# Side-chain recognition in a minibinder for carbon monoxide dehydrogenase subunit G

The target is carbon monoxide dehydrogenase subunit G from Actinomycetota, possibly a single domain of it: MLIRSDFEVTEPPDKVWRFFDDIPQVAACLPGAELTDDLGDDKYRGTVSIRMGPVRLRFAGTAEIKERDDAAKRIVVDAAGADEKGRGQAAMSVTANVVATARGSKVEVAQDLQLSGAAAQYGRGMISDVTSVLMRDFAANMQKRITAIEQGVSPDQIGSAAAGGFTIALRAMRMALARVLRRFFLPYEPNRG

The starting design is a 63-residue minibinder: SILLILLIFHHMATIMAVLIYLPDNGGPGDDETRERALRFARRHQEETADAVVRLYRRARDDD

Computed backbone of the complex, before any changes:
Amino acid sequence: MLIRSDFEVTEPPDKVWRFFDDIPQVAACLPGAELTDDLGDDKYRGTVSIRMGPVRLRFAGTAEIKERDDAAKRIVVDAAGADEKGRGQAAMSVTANVVATARGSKVEVAQDLQLSGAAAQYGRGMISDVTSVLMRDFAANMQKRITAIEQGVSPDQIGSAAAGGFTIALRAMRMALARVLRRFFLPYEPNRG
Amino acid sequence: SILLILLIFHHMATIMAVLIYLPDNGGPGDDETRERALRFARRHQEETADAVVRLYRRARDDD
């Protein structure tokens, strides 16, 4: 079952690629998810614990980076895993691309999911609906939140007592970025020294 | 890419959790069960999107 989704960012492709490629504080991002082993050769082991009402699931999986092309900004990851209690198994192949657009970058994701065991007994329409929500709604919510940050969102839309500080920080970040770009294209060329 | 791998594991686990939750409600409540499953999936992807965007914003602020 294949699901495609995308979202856009006003950052250049190189910057977006580095963000998704190397993030040291990932553990705080995804509660319950943990990378448990680096097996070498671009292979990894991890676990996910989910609790939601009566649903308790511990998933254990492996992932392999099948292709990584930094120049084309394309990555292919094959992953497989199972519920600890044997209620099902899943395999997923994910292709992600970062492509340039007139306004910045577009992140494109293709997900191909295969289920087996008890979980595979359901009709494919229901599996497709749930997978669509997780992939397409995720991309839409990423887009909405990124757009809000890039447009200098009002305090009410993000909400917090620190809203004034956020607005000032966002303006400072835009000024700092502009200053950095001027340094790269102006008098810091080495042959001047 | 650690973030991508953890997102993949998280999505796989969330899909599996939703599907395990559904088998106990296969009767006349199929629409109710479907709606509960979709509500669960929506909430989890919203929380994940919030977390990733907070991480993105933090990475930009460190410049």

The binder has two helices. The largely hydrophobic first helix lies along the target's strands, against residues such as F59, A63 and M92, and reaches target Y122 at its far end. The second rests on the target helix bearing L134, F138, M142 and R145.

All structures and binding effects described here are inferred by computation, not observed. Each step modifies the best design so far and is compared with it.

## 1. I20E/F40Y

Binder I20 rests against target D83 and R87, and binder F40 against target M52. The pair of substitutions is predicted to be neutral, and the starting design stays.

E20 touches target V55 but brings its negative charge near target D83, while Y40 adds target G53. Repulsion may offset a small packing gain, or neither change may matter much.

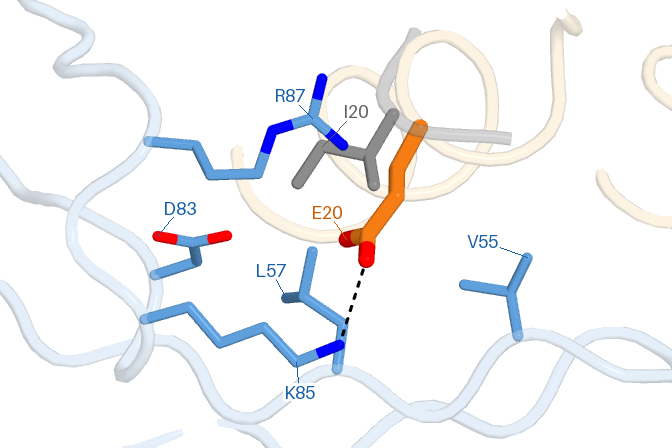
I20E among target V55, D83 and R87, with the old side chain gray, the new one orange and target residues blue. These views use one predicted model apiece and draw its polar contacts as dashes; the text counts only contacts that most of the models share.

## 2. L19P/F40L

Binder L19 contacts target A119, Y122 and I127, while binder F40 meets target M52. Predicted binding hardly moves, so neither substitution is kept.

P19 retains target A119 and Y122 but loses I127, and L40 still reaches target M52. Proline usually disrupts helices, so its tolerance suggests that this end of the first helix is forgiving.

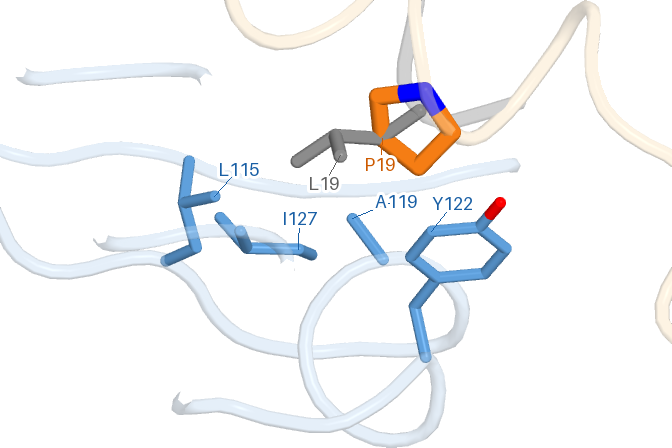
L19P beside target A119, Y122 and I127.

## 3. D50M/L55M/R57K

Binder D50 forms a salt bridge with target R145, binder L55 touches target I23 and C29, and binder R57 lies against target I149. These substitutions are predicted to leave binding about the same and are set aside.

M50 keeps contact with target R145 without the charge pairing, M55 adds target F19 and V26, and K57 stays on target I149. The salt bridge may be dispensable, or the added packing may compensate.

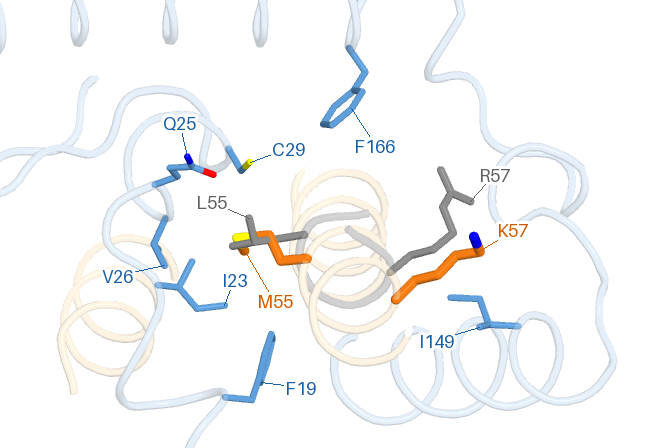
L55M and R57K with target F19, I23, V26, C29 and I149.

## 4. A49G/V52A

Binder A49 sits against target F138, N141 and M142, and binder V52 also touches M142. The predicted effect is negative, and the variant is dropped.

Its placement on the target is too uncertain to assign contacts. Both substitutions remove carbon from a hydrophobic patch, and glycine favors helices less than alanine does, so either could contribute.

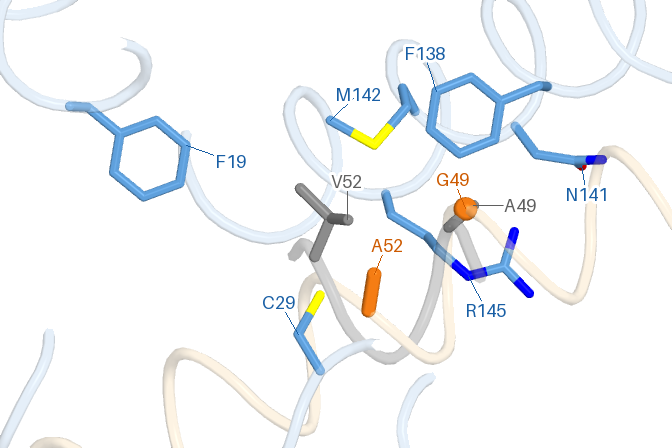
A49G and V52A near target F138, N141 and M142, with the variant overlaid on the earlier design's pose.

## 5. L4K/F40L/R43F

Binder L4 contacts target I75, binder F40 contacts target M52, and binder R43 has no lasting partner. The combination is predicted to be neutral and is not adopted.

K4 keeps target I75, adds F20 and forms a salt bridge with D21. L40 remains on target M52, and F43 finds no steady partner. Lysine probably fits because its carbon chain can pack while its tip reaches an acid.

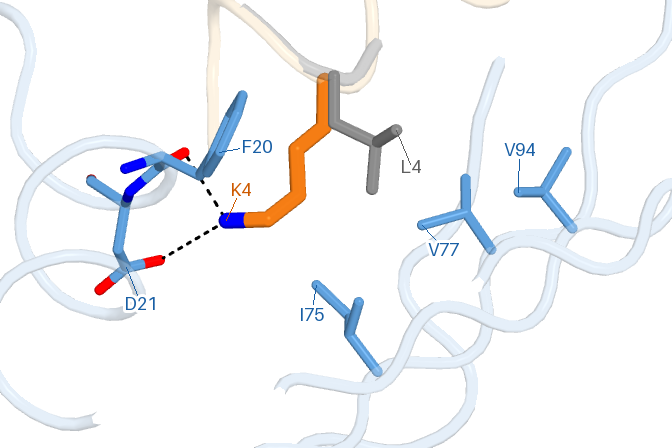
L4K with target F20, D21 and I75.

## 6. A17G/F40Y

Binder A17 lies against target I50 and L57, and binder F40 against target M52. Together the substitutions are predicted to improve binding, and both enter the best design so far.

G17 only grazes target M52 and L57, while Y40 contacts target M52 and G53. Binder H11 gains a hydrogen bond to target Q111. Removing a methyl group may let the helix settle differently. F40Y brought no net gain in step 1, but had another partner there, so the credit cannot be divided.

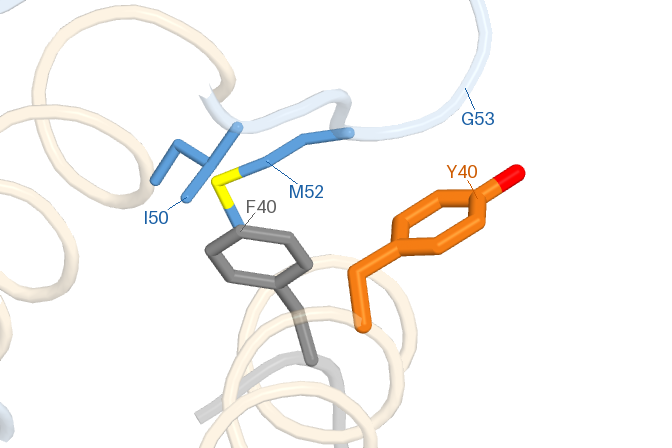
F40Y beside target I50, M52 and G53.

## 7. I8L/L19I

Binder I8 touches target V77 and V94. Binder L19 touches target A119 and Y122, with a backbone hydrogen bond to Y122. The result is a predicted loss, and the step 6 design stands.

L8 adds target M92, and I19 keeps its neighbors but loses the hydrogen bond. Both substitutions merely move a branch point, suggesting that shape matters at one or both positions.

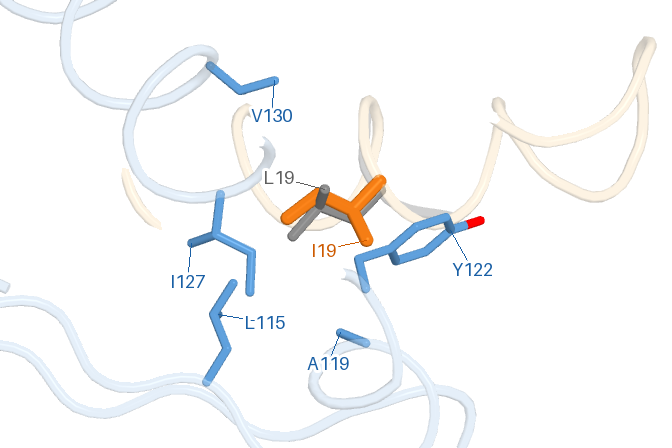
L19I near target L115, A119 and Y122.

## 8. L22M/L55M

Binder L22 brushes target Y122 and M126, while binder L55 contacts target F19, V26 and C29. No appreciable change in binding is predicted, and both leucines remain.

M22 settles against target M126. M55 gives up target V26 and picks up I23, A27 and A28. As in step 3, flexible methionine seems to rearrange contacts without net benefit.

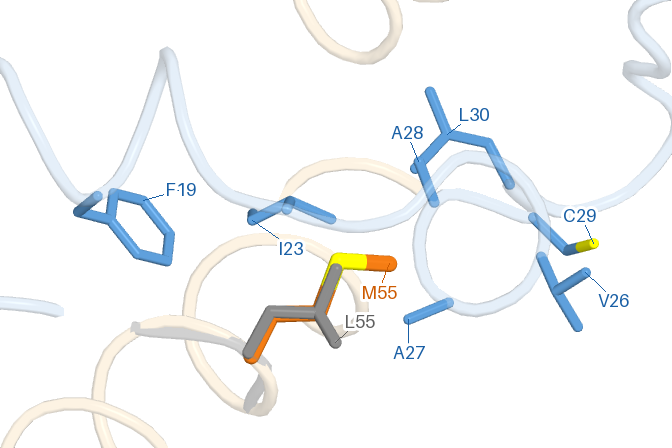
L55M among target F19, I23, A27, A28 and C29.

## 9. H10K/M16L

Binder H10 makes only glancing contact with target P31, V48 and I50. Binder M16 contacts target F59, D83, G88, Q89 and A90. This pair is predicted to boost binding and is carried forward.

K10 packs against target I50 and donates a hydrogen bond to the backbone of target P31. L16 keeps the methionine's neighbors except D83. Lysine's reach and leucine's compact, less flexible shape could each help, even though binder H11 loses its bond to target Q111.

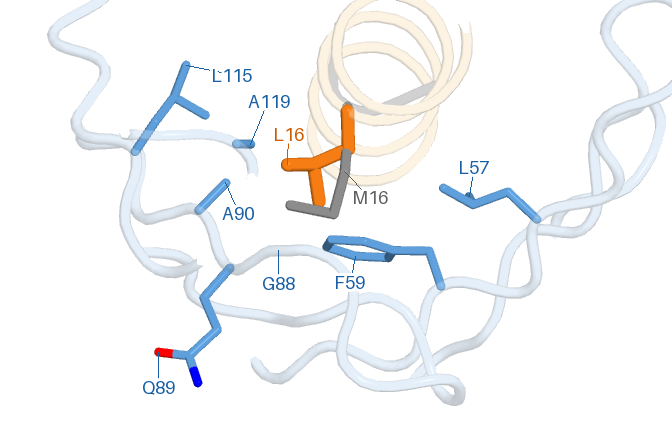
M16L with target F59, G88, Q89 and A90.

## 10. M12F/R43L

Binder M12 nestles among target F59, A79, A80, A90, A91 and M92, while binder R43 skims target R51. The substitutions are predicted to be deleterious and are discarded.

F12 keeps those neighbors and adds target L113, which binder I15 loses. L43 has no steady partner. A rigid ring may crowd a pocket suited to methionine, though a cost from R43L cannot be excluded.

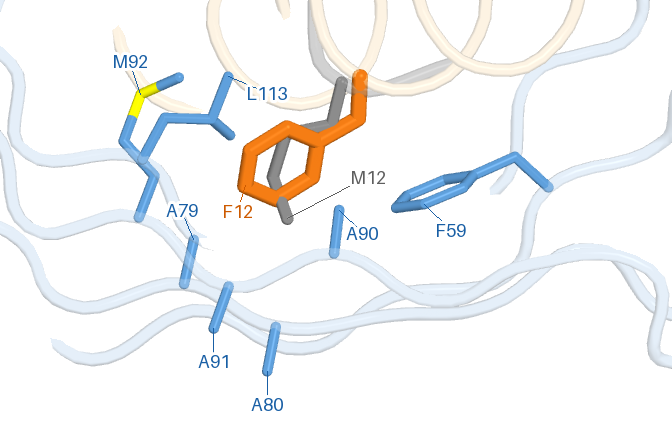
M12F among target F59, A79, A90, M92 and L113.

## 11. L16F/A59S

Binder L16 contacts target F59, G88, Q89 and A90, and binder A59 contacts target F19. The pair is predicted to diminish binding, leaving the step 9 design in place.

F16 loses target F59, Q89 and A90, and touches L57 and G88. S59 stays on target F19. The ring may be too bulky for the leucine's space, and serine's hydroxyl may suit an aromatic neighbor poorly.

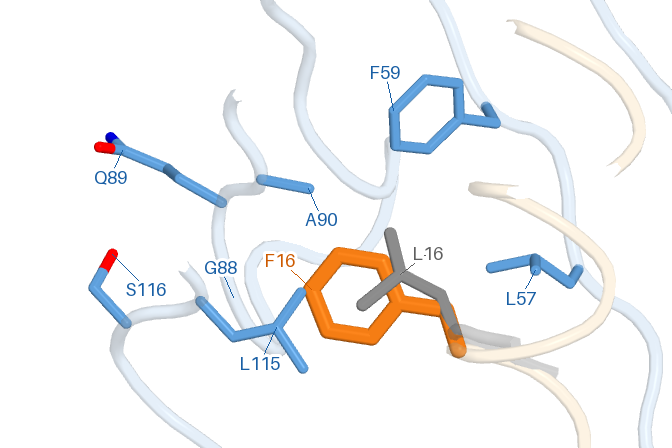
L16F near target L57, F59, G88 and A90.

## 12. L19F/D63Q

Binder L19 lies on target A119 and Y122 and hydrogen-bonds to Y122 through its backbone. Binder D63, at the chain's end, touches target K15. Here the predicted effect is positive, and both substitutions are retained.

F19 of the binder keeps these interactions and extends to target L115, M126, I127 and V130, while Q63 stays beside target K15. The ring plausibly fills a hydrophobic recess that leucine, isoleucine and proline leave partly empty, although it is not tested alone.

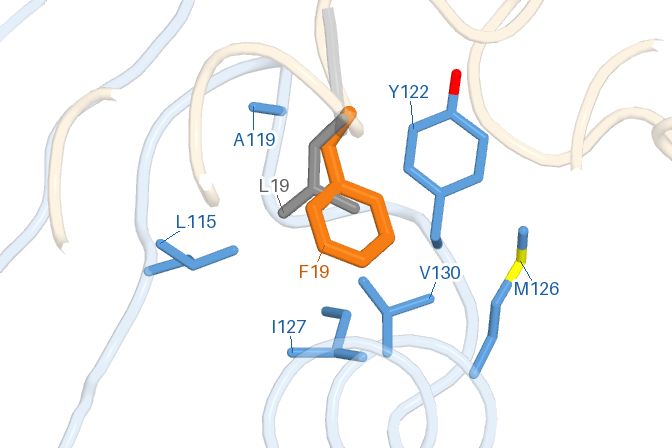
L19F among target L115, A119, Y122, M126, I127 and V130.

## 13. L7M/A13F

Binder L7 touches target L30, and binder A13 touches target V48 and F59. The predicted effect is negligible, so the step 12 design remains.

M7 turns to target F138, and F13 adds target A60, G61 and G81. However, binder F9 and M12 both lose target F59. The new ring may simply replace packing that its neighbors supplied.

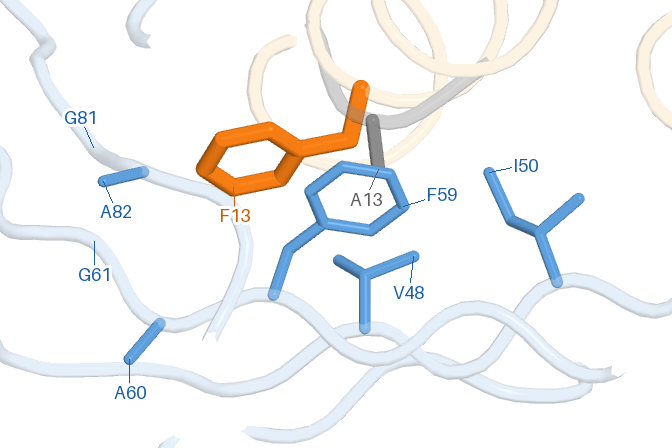
A13F with target V48, F59, A60, G61 and G81.

## 14. P23H/D24E/V53A

Binder P23 lightly touches target Y122, binder D24 has no steady partner, and binder V53 contacts target M142, R145 and I149. The substitutions are predicted to be beneficial, and all join the best design so far.

H23 hydrogen-bonds to target Q121 and, through its backbone, to Y122, whose bond to binder F19 is lost. The longer E24 forms a salt bridge with target R87. A53 keeps only target R145, but binder Y56 gains target I146 and I149. The polar links, more room for the tyrosine, or both may explain the gain.

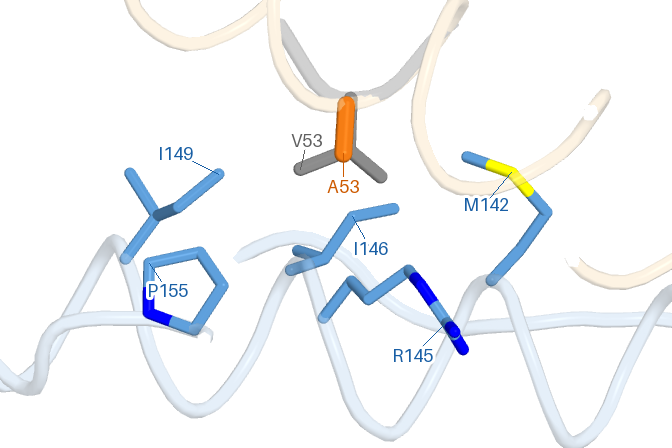
V53A beside target M142, R145, I146 and I149.

## 15. A37Q/Y56R

Binder A37 just reaches target M52. Binder Y56 packs against target V9, F19, I146 and I149 and hydrogen-bonds to E150. A large loss of binding is predicted, and the variant is rejected.

The binder shifts on the target. Q37 meets target Q121, Y122 and G123, hydrogen-bonding to the Y122 backbone, but R56 has no steady contact. Charged arginine is probably a poor replacement for a ring in this hydrophobic pocket.

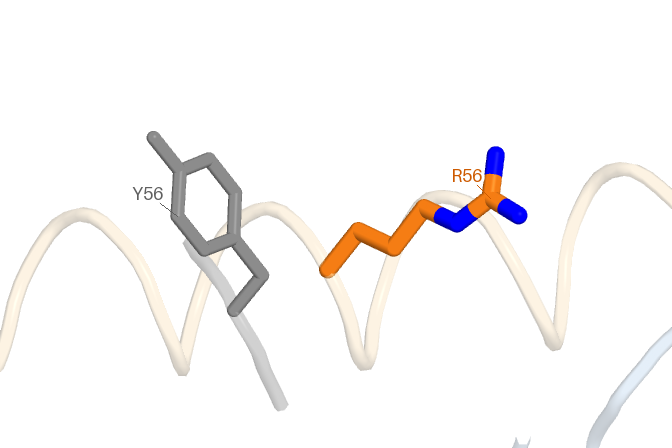
Y56R, with the earlier binder overlaid on the new pose and no target residue near enough to draw.

## 16. L4M/Y56R

Binder L4 touches target I75, and binder Y56 occupies its pocket between target V9, F19, I146 and I149. This pair is predicted to impair binding severely and is not kept.

M4 adds target F20, V77 and V94, yet R56 again finds no lasting partner. Large predicted losses with different companion substitutions point to Y56R as the likely cause.

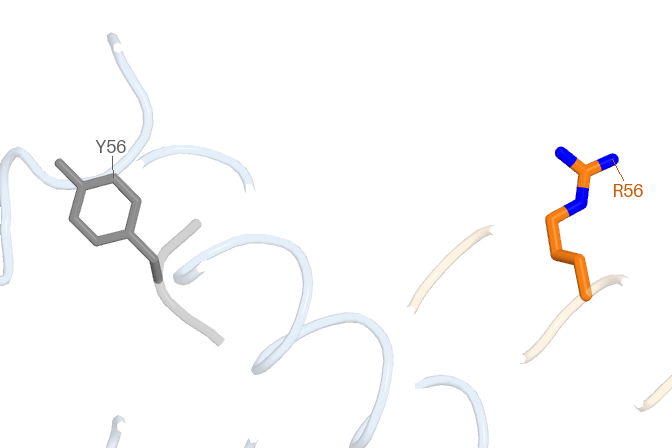
Y56R, shown with the earlier binder superposed on the new pose, where no target residue lies within drawing range.

## What the target favors

The best design overall comes from step 14 and is predicted to bind far better than the start, with a confidently modelled interface. It carries H10K/M16L/A17G/L19F/P23H/D24E/F40Y/V53A/D63Q: SILLILLIFKHMATILGVFIYLHENGGPGDDETRERALRYARRHQEETADAVARLYRRARDDQ

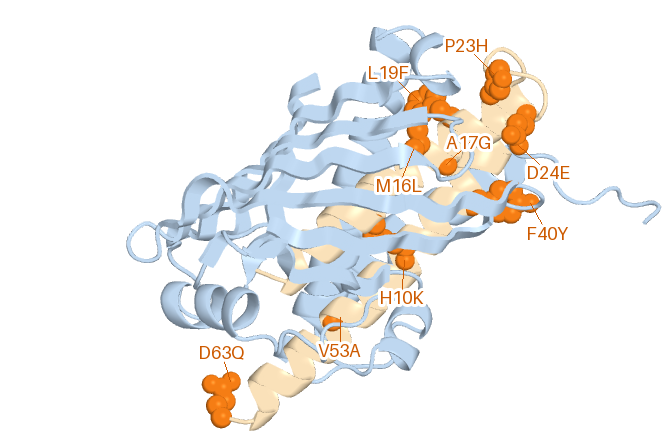
The final complex, with the target pale blue, the binder pale orange and side chains that differ from the start as orange spheres.

The predictions favor hydrophobic side chains matched to the available space. Along the binder's first helix, I8, F9, M12 and L16 cover the target's strands, while phenylalanine at 19 fills the recess by target Y122 and I127. On the binder's second helix, A49 and V52 sit against target M142, and Y56 has the strongest evidence as an anchor, combining ring packing with a hydrogen bond to target E150.

Favored designs also have small residues at binder positions 17 and 53, and polar groups that reach definite partners: binder K10 to the target P31 backbone, H23 to target Q121 and E24 to target R87. These arrived in combinations, so their individual worth is uncertain.

The predictions argue most strongly against arginine at binder position 56. More tentatively, they disfavor phenylalanine at 12 or 16, trimming 49 and 52 together, and pairing I8L with L19I. Extra contacts alone do not ensure a predicted gain, particularly when they displace a neighbor's.